Engineer: The target is a replication protein from Klebsiella pneumoniae: MSSLAKVIPFRPSVTVVERQVADIDDGYTRIANELLEAVMAADLTARQLKVVLAVIRKTYGFGKKFDRITNTQIAEMTGIHHTHVCKAKNEMIAMNIIVTNGLAIGVNKVISDWNFSISQNGKSLAETANETLGKVRFNRHM

The starting minibinder is: SYEYYYNAYQNFANNPDDDGFRKATRLSDDELLRVAQAPGDDDFDVVRFYAAAVLMYRLLRRARQ

Co-folded model of the target and the binder:
């Protein structure tokens, strides 16, 4: 009997833990160093940072200035609930970091436009309108 | 306060190709309010933000006359 007849027994099904290695040959996103550095230095919350990185991935990752990126898509990419995605995205629109074209969004490459002094203190549209109208009605009588 | 919406308006206005913003500028105040306060999780919520920004800008400008 040949030792070659010792068929290597069929190994039981072994779940191989696949090592996930980020490899540039599997894809990469080309981004201007100045834009990346501006994002790194920006006074952003963790949610804002994740959202702007998602927008970069969907635009620069596909060579586009704008893309129709849904809140659900960003939520899936980031692990952030879509309501918090919406809030973070709108805050960055007000900061001039995210720009729009219809339903499409992108990152404003003109970094000198970025304005971090804007805050949204949780006030609704109605609350903000009432404060604005109240101030002017009072001033009108002066 | 109103700086959030005012800055958003300026951002939208600075992009001359933004057809969604231009469409919002043609709506009445009542239509804008209705759009801005629409319920639900809209994946394309920027339409609501266009409406909110335009409405707030109009209220501010009217109130300063």
């Amino acid at each position: 009997m040949s030792s070659l007849a010792k068929v290597i027994p069929f190994r039981p099904s072994v779940t191989v833990v696949e090592r996930q290695v980020a490899d540039i040959d599997d894809g990469y996103t080309r981004i201007a160093n100045e834009l990346l550095e501006a994002v790194m230095a920006a006074d952003l919350t963790a949610r804002q940072l994740k959202v702007v990185l998602a927008v970069i991935r969907k635009t620069y990752g596909f060579g586009k200035k704008f893309d129709r990126i849904t809140n659900t898509q960003i939520a899936e990419m980031t692990g952030i609930h879509h309501t918090h995605v919406c809030k973070a995205k709108n805050e960055m629109i007000a900061m001039n970091i995210i720009v729009t074209n219809g339903l499409a969004i992108g990152v404003n490459k003109v970094i000198s436009d970025w304005n971090f002094s804007i805050s949204q203190n949780g006030k609704s549209l109605a609350e903000t309108a009432n404060e604005t109208l109240g101030k002017v009605r009072f001033n009108r009588h002066m | 306060s109103y700086e959030y919406y005012y800055n958003a308006y300026q951002n939208f206005a600075n992009n001359p190709d933004d057809d969604g913003f231009r469409k919002a500028t043609r709506l009445s105040d009542d239509e804008l309010l209705r759009v801005a306060q629409a319920p639900g999780d809209d994946d394309f919520d920027v339409v609501r933000f266009y409406a909110a920004a335009v409405l707030m800008y109009r209220l501010l400008r009217r109130a300063r006359q």

Analyst: Every structure and binding effect discussed here is computed, not measured.

Engineer: Do the binder changes Phe12→Val and Asp45→Thr strengthen its hold on the target?

Analyst: No, predicted binding gets far weaker, with no reliable placement. Phe12 originally rests against target Ile93 and Thr100, while Asp45 forms a salt bridge with target Lys89. Valine is smaller and threonine uncharged, so either could be responsible.

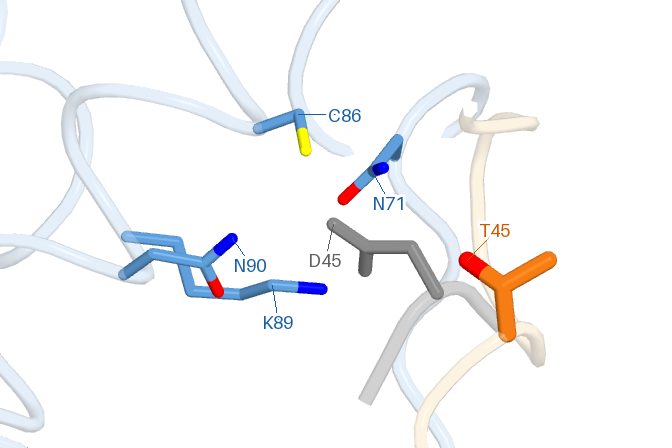
Asp45→Thr is overlaid on the earlier pose near target Asn71 and Lys89, with the old side chain gray, the new orange and target residues blue. Throughout, dashed lines are the polar contacts of just the one model drawn; the text counts only contacts that most of the models share.

Engineer: Is Phe12→Tyr with Asp43→Gln an improvement?

Analyst: No, a large predicted regression, leaving the complex uncertain. Tyrosine adds a hydroxyl beside nonpolar target Ile93, and the longer glutamine may disrupt Asp43's hydrogen bonds to target Thr72.

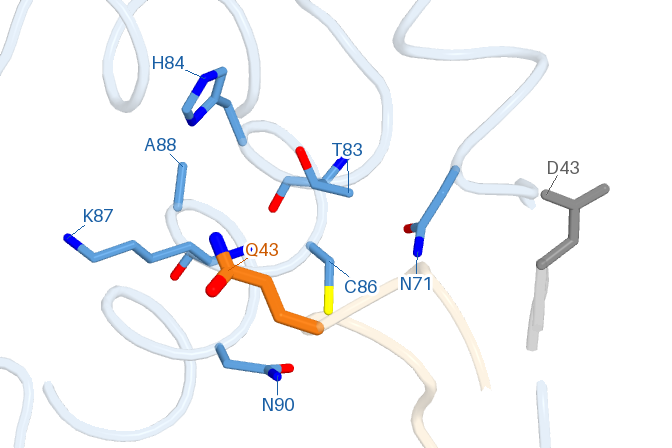
Asp43→Gln is overlaid on the earlier pose near target Asn71, Thr83 and Cys86.

Engineer: Are Glu3→Met and Asp19→Gln likely to harm binding?

Analyst: No, they are predicted to help, giving the best design so far. Before and after, position 3 lacks steady contact and position 19 only grazes target Asn101, so the contacts don't explain the gain.

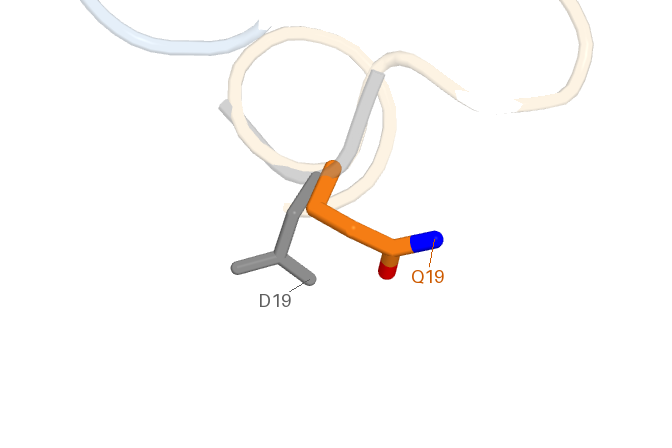
Asp19→Gln is shown with no target residue close enough to draw.

Engineer: Building on that, do Asn11→Val and Asp18→Asn strengthen binding?

Analyst: No, modelled binding is far weaker and the placement doubtful. Valine cannot reproduce Asn11's side-chain hydrogen bonds to the target backbone at Ile93 and Ala94. Altering Asp18, which bonds to target Thr100 and Gly102, may also contribute.

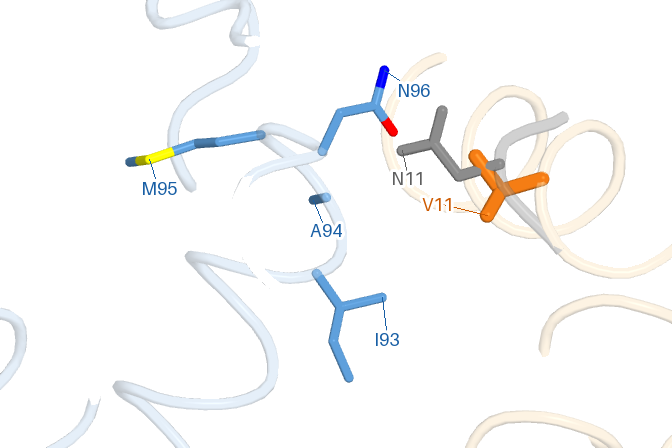
Asn11→Val appears beside target Ile93, Ala94 and Asn96.

Engineer: Does Asn7→Tyr with Asp45→Glu represent an improvement?

Analyst: No, a large computed setback, without a dependable structure. Tyrosine may crowd target Ile118, which Asn7 touches. Glutamate keeps the charge but may be too long for Asp45's bonds to target Asn71, Lys89 and Asn90.

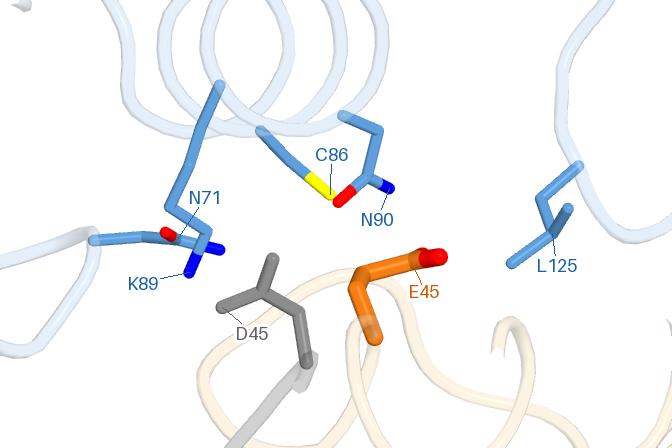
Asp45→Glu appears beside target Asn71, Lys89 and Asn90.

Engineer: Is Tyr4→Asn with Asp18→Asn likely to be harmful?

Analyst: Yes, severely so in the prediction, which finds no convincing fit. Tyr4 lies across target helix residues Asn90, Glu91 and Ala94, a surface asparagine probably cannot cover. The effect of Asp18→Asn again cannot be separated.

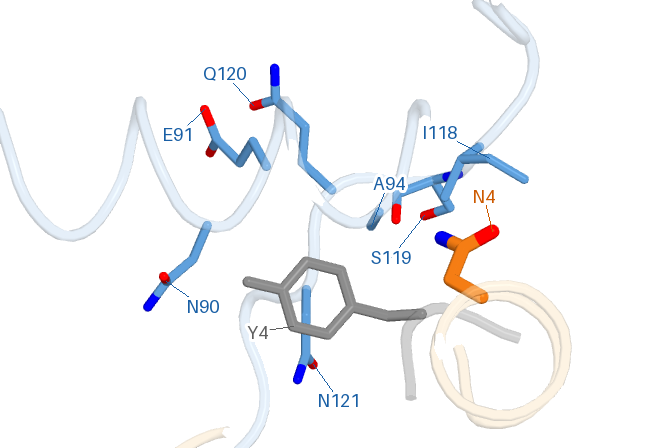
Tyr4→Asn is overlaid on the earlier pose near target Asn90, Glu91 and Ala94.

Engineer: Do Asp18→Asn and Tyr50→Lys tighten the hold?

Analyst: Yes, predicted binding strengthens, making this the best design so far. The binder shifts, and loop position 18 releases target Thr100 through Gly102. Lys50, in the fourth helix, loses tyrosine's contact with target Thr100 but keeps the backbone bond to Gly102. Flexible lysine may suit this loop, though neither change is isolated.

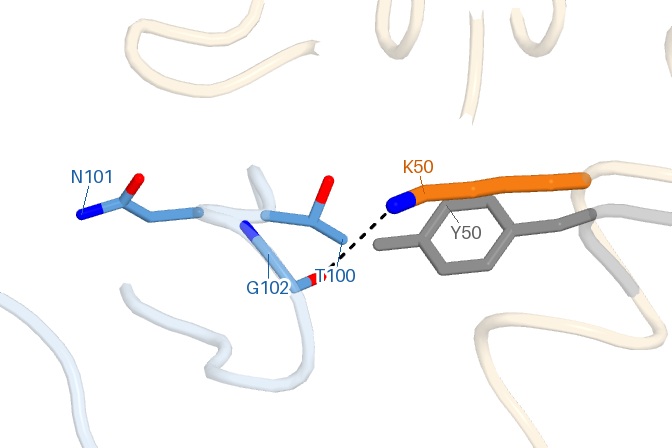
Tyr50→Lys appears beside target Thr100, Asn101 and Gly102.

Engineer: From there, is Asn18→Asp with Leu60→Ala an improvement?

Analyst: No, a predicted regression. Asp18 regains target Thr100 through Gly102, but binder Asn15 loses its contact with Thr100, perhaps offsetting that. Neither leucine nor alanine at position 60 steadily touches the target.

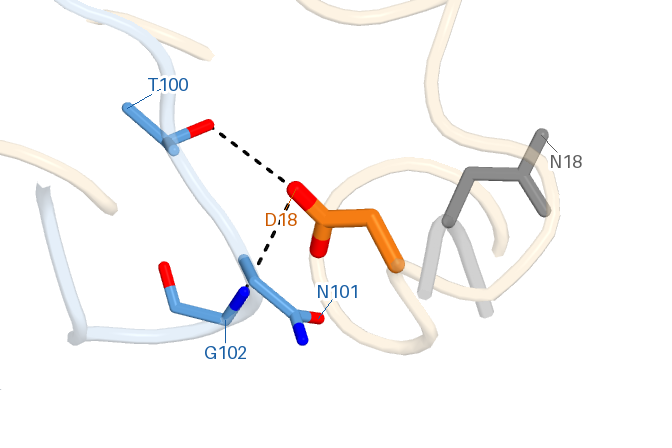
Asn18→Asp appears beside target Thr100, Asn101 and Gly102.

Engineer: Are Val46→Ile and Arg48→Leu likely to hurt?

Analyst: Yes, expected binding falls sharply, and the arrangement is unresolved. Val46 sits against target Thr100, where isoleucine may be too bulky. Arg48 has no lasting target contact, so losing its charge might act indirectly.

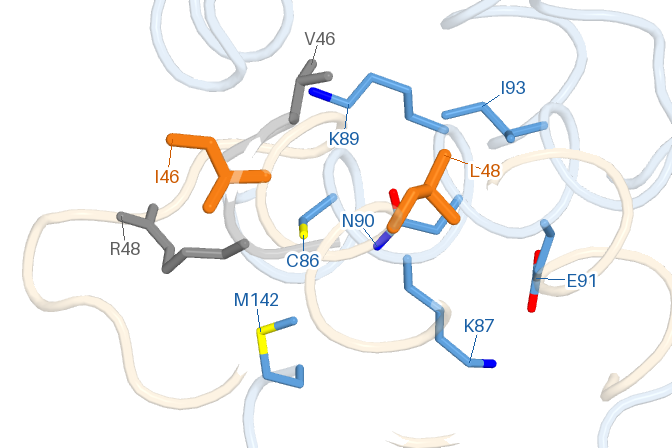
Val46→Ile and Arg48→Leu are overlaid on the earlier pose near target Lys89, Asn90 and Ile93.

Engineer: Do Phe12→Asn and Asp17→Tyr strengthen binding?

Analyst: No, it is predicted to weaken greatly, with no trustworthy placement. Small, polar asparagine probably cannot replace Phe12's ring against target Ile93 and Thr100. Asp17 only skims target Asn101 and Gly102, though tyrosine could disturb the binder's loop.

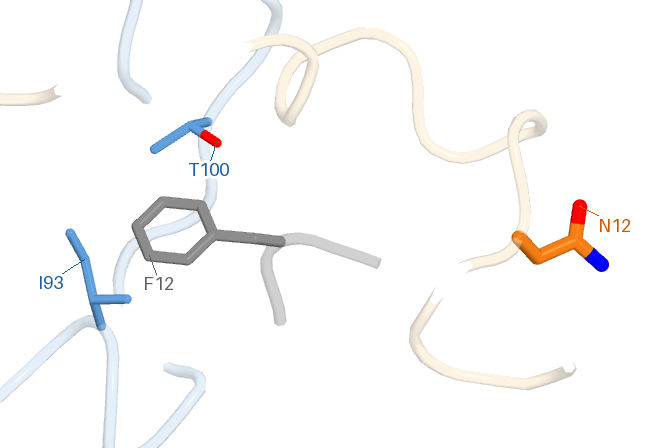
Phe12→Asn is overlaid on the earlier pose near target Ile93 and Thr100.

Engineer: Is the variant with Met3→Tyr and Asn11→Val an improvement?

Analyst: No, a large modelled regression, with the fit uncertain. Met3 merely brushes target Ile118, whereas Asn11 bonds to target Asn96 and the backbone of Ile93 and Ile98. Both Val11 variants fare badly, suggesting these bonds matter.

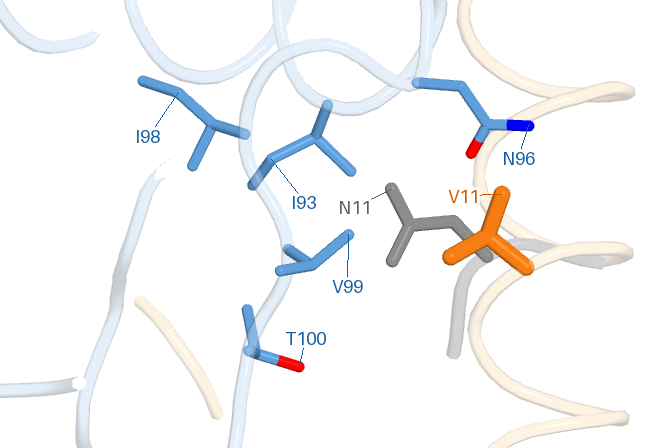
Asn11→Val is overlaid on the earlier pose near target Ile93, Asn96 and Ile98.

Engineer: Would Tyr4→His and Asp17→Tyr be harmful?

Analyst: Yes, predicted binding is far worse, and no clear complex emerges. Histidine's smaller ring may cover target Asn90, Glu91 and Ala94 less well, but Tyr17 also appears in an earlier poor variant and could share the blame.

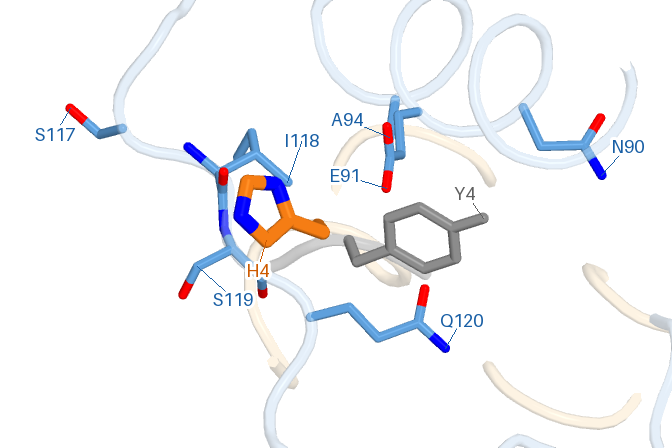
Tyr4→His is overlaid on the earlier pose near target Asn90, Glu91 and Ala94.

Engineer: Do Asn11→Gln and Phe49→Ala strengthen the hold?

Analyst: No, computed binding is much weaker, without a settled placement. Glutamine may overshoot Asn11's hydrogen-bond partners, while alanine removes the ring lying against target Asn90 and Ile93.

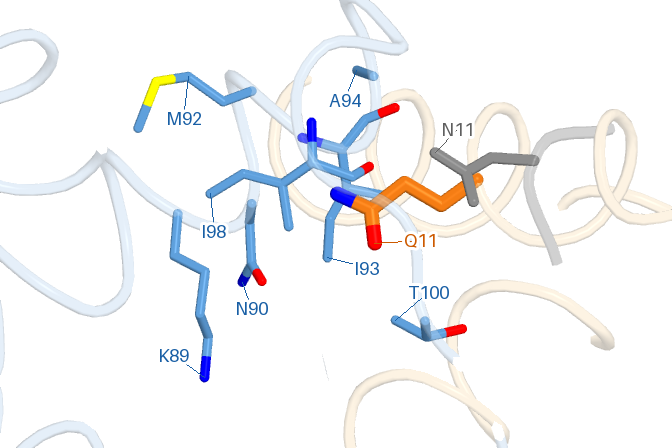
Asn11→Gln is overlaid on the earlier pose near target Ile93 and Ile98.

Engineer: Is Ser1→Tyr with Asp29→Trp an improvement?

Analyst: No, a large predicted decline, with no credible arrangement. Ser1 hardly reaches target Ser119, and Asp29 only grazes target Leu133. Such marginal contacts don't explain the result.

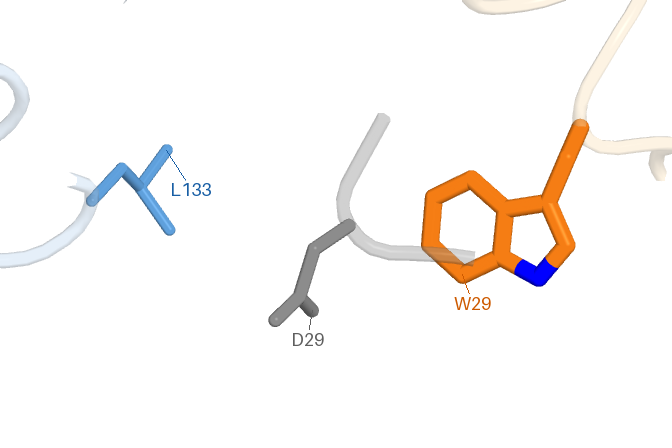
Asp29→Trp is overlaid on the earlier pose near target Leu133.

Engineer: Are Met3→Glu and Gly20→Tyr likely to harm binding?

Analyst: No, they are expected to help, and this becomes the best design so far. Position 3 still just brushes target Ile118. Tyr20, in the second helix, settles against target Gly102 and Leu103, where glycine makes no steady contact. That added packing plausibly explains the gain.

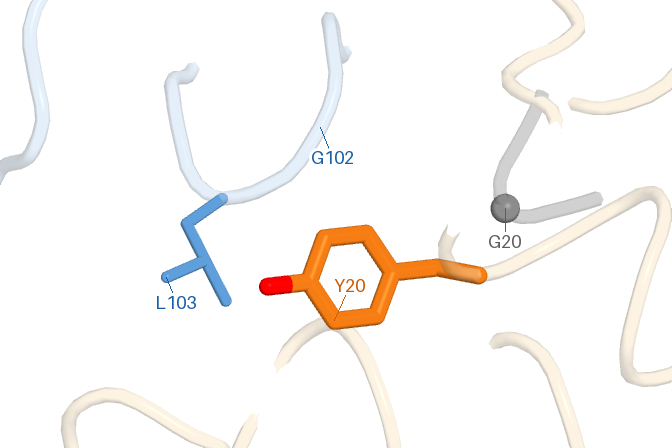
Gly20→Tyr appears beside target Gly102 and Leu103.

Engineer: On this background, do Asn18→Asp and Leu60→Ala strengthen binding?

Analyst: Yes, predicted binding strengthens, so both join the best design so far. Asp18 gains contact with target Asn101 and a backbone bond to Gly102, while position 60 remains disengaged. Binder Tyr5 also gains target Leu125 and Thr128. The same pair hurts earlier, so its effect seems to depend on context, perhaps on nearby Tyr20.

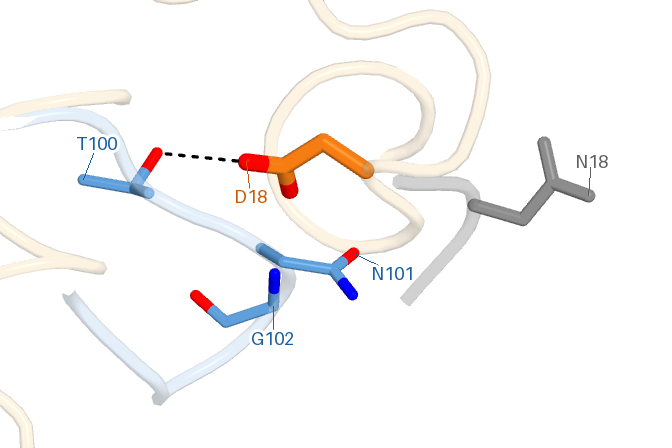
Asn18→Asp appears near target Thr100, Asn101 and Gly102, with the old binder overlaid on the new pose.

Engineer: Does Tyr2→Phe with Leu59→Glu improve on that?

Analyst: No, a modelled regression. Position 2 loses a faint contact with target Thr132. Leu59 rests against target Leu133, whereas glutamate only skims target Val136. Losing that nonpolar pairing may outweigh a new salt bridge between binder Asp29 and target Arg140.

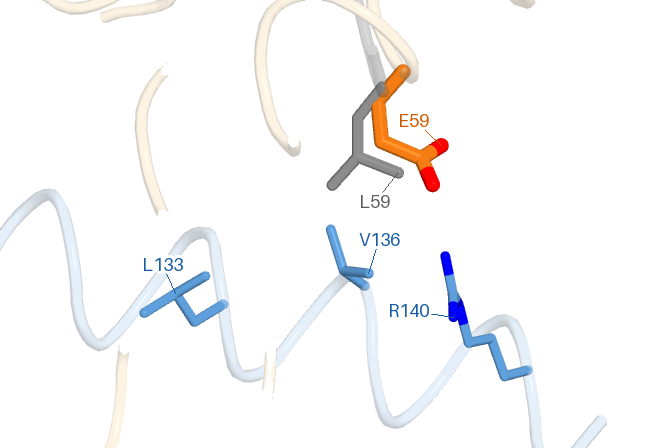
Leu59→Glu appears beside target Leu133, Val136 and Arg140.

Engineer: Are Val47→Pro and Leu59→Phe likely to be harmful?

Analyst: Yes, predicted binding weakens. Pro47 engages target Leu103 more than valine does, and Phe59 reaches target Thr132 as well as Leu133, but binder Val46 loses Leu103. Proline may distort the fourth helix, cancelling the extra contact.

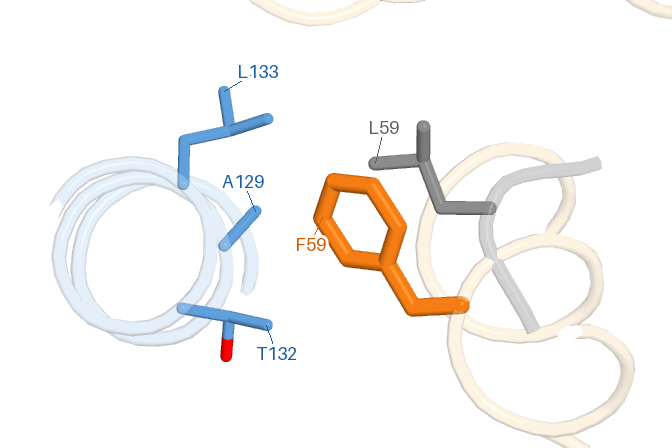
Leu59→Phe appears beside target Ala129, Thr132 and Leu133.

Engineer: Which design is best overall?

Analyst: The one carrying Asp19→Gln, Gly20→Tyr, Tyr50→Lys and Leu60→Ala, with positions 3 and 18 back to their starting residues. It is predicted to bind far better than the start, with a confidently modelled interface: SYEYYYNAYQNFANNPDDQYFRKATRLSDDELLRVAQAPGDDDFDVVRFKAAAVLMYRLARRARQ

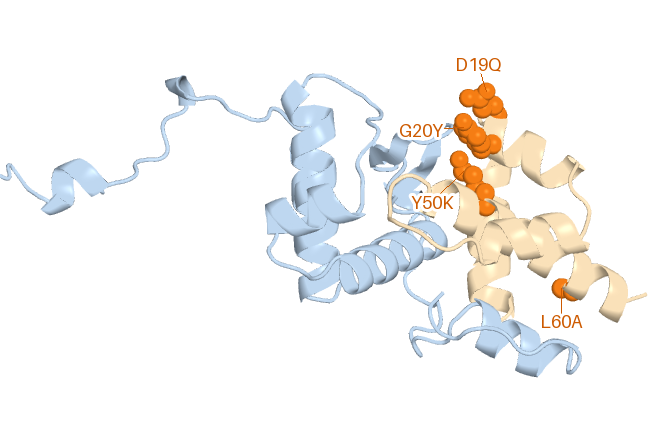
The final complex shows the target pale blue, the binder pale orange and side chains differing from the start as orange spheres.

Engineer: What does this target want from a binder?

Analyst: The predictions favor aromatic rings at binder Tyr4, Phe12 and Phe49 against the target helix around Asn90 to Ala94. They also favor short polar side chains: Asn11 bonding to the target backbone, Asp45 pairing with target Lys89, and a loop aspartate, Asp42 in the final model, bonding to target Thr72.

Along target Thr100 to Leu103, they favor packing from binder Tyr20 and Val46, with hydrogen bonds from Asn15, Lys50 and, depending on context, Asp18. Binder Tyr5, Ala52, Met56 and Leu59 supply hydrophobic surface for the target helix spanning Leu125 to Leu133.

They argue against shrinking the rings at binder positions 4, 12 and 49, lengthening or replacing Asn11 and Asp45, charging position 59, or putting proline at 47. Because the changes come in pairs, each single-position preference remains an inference.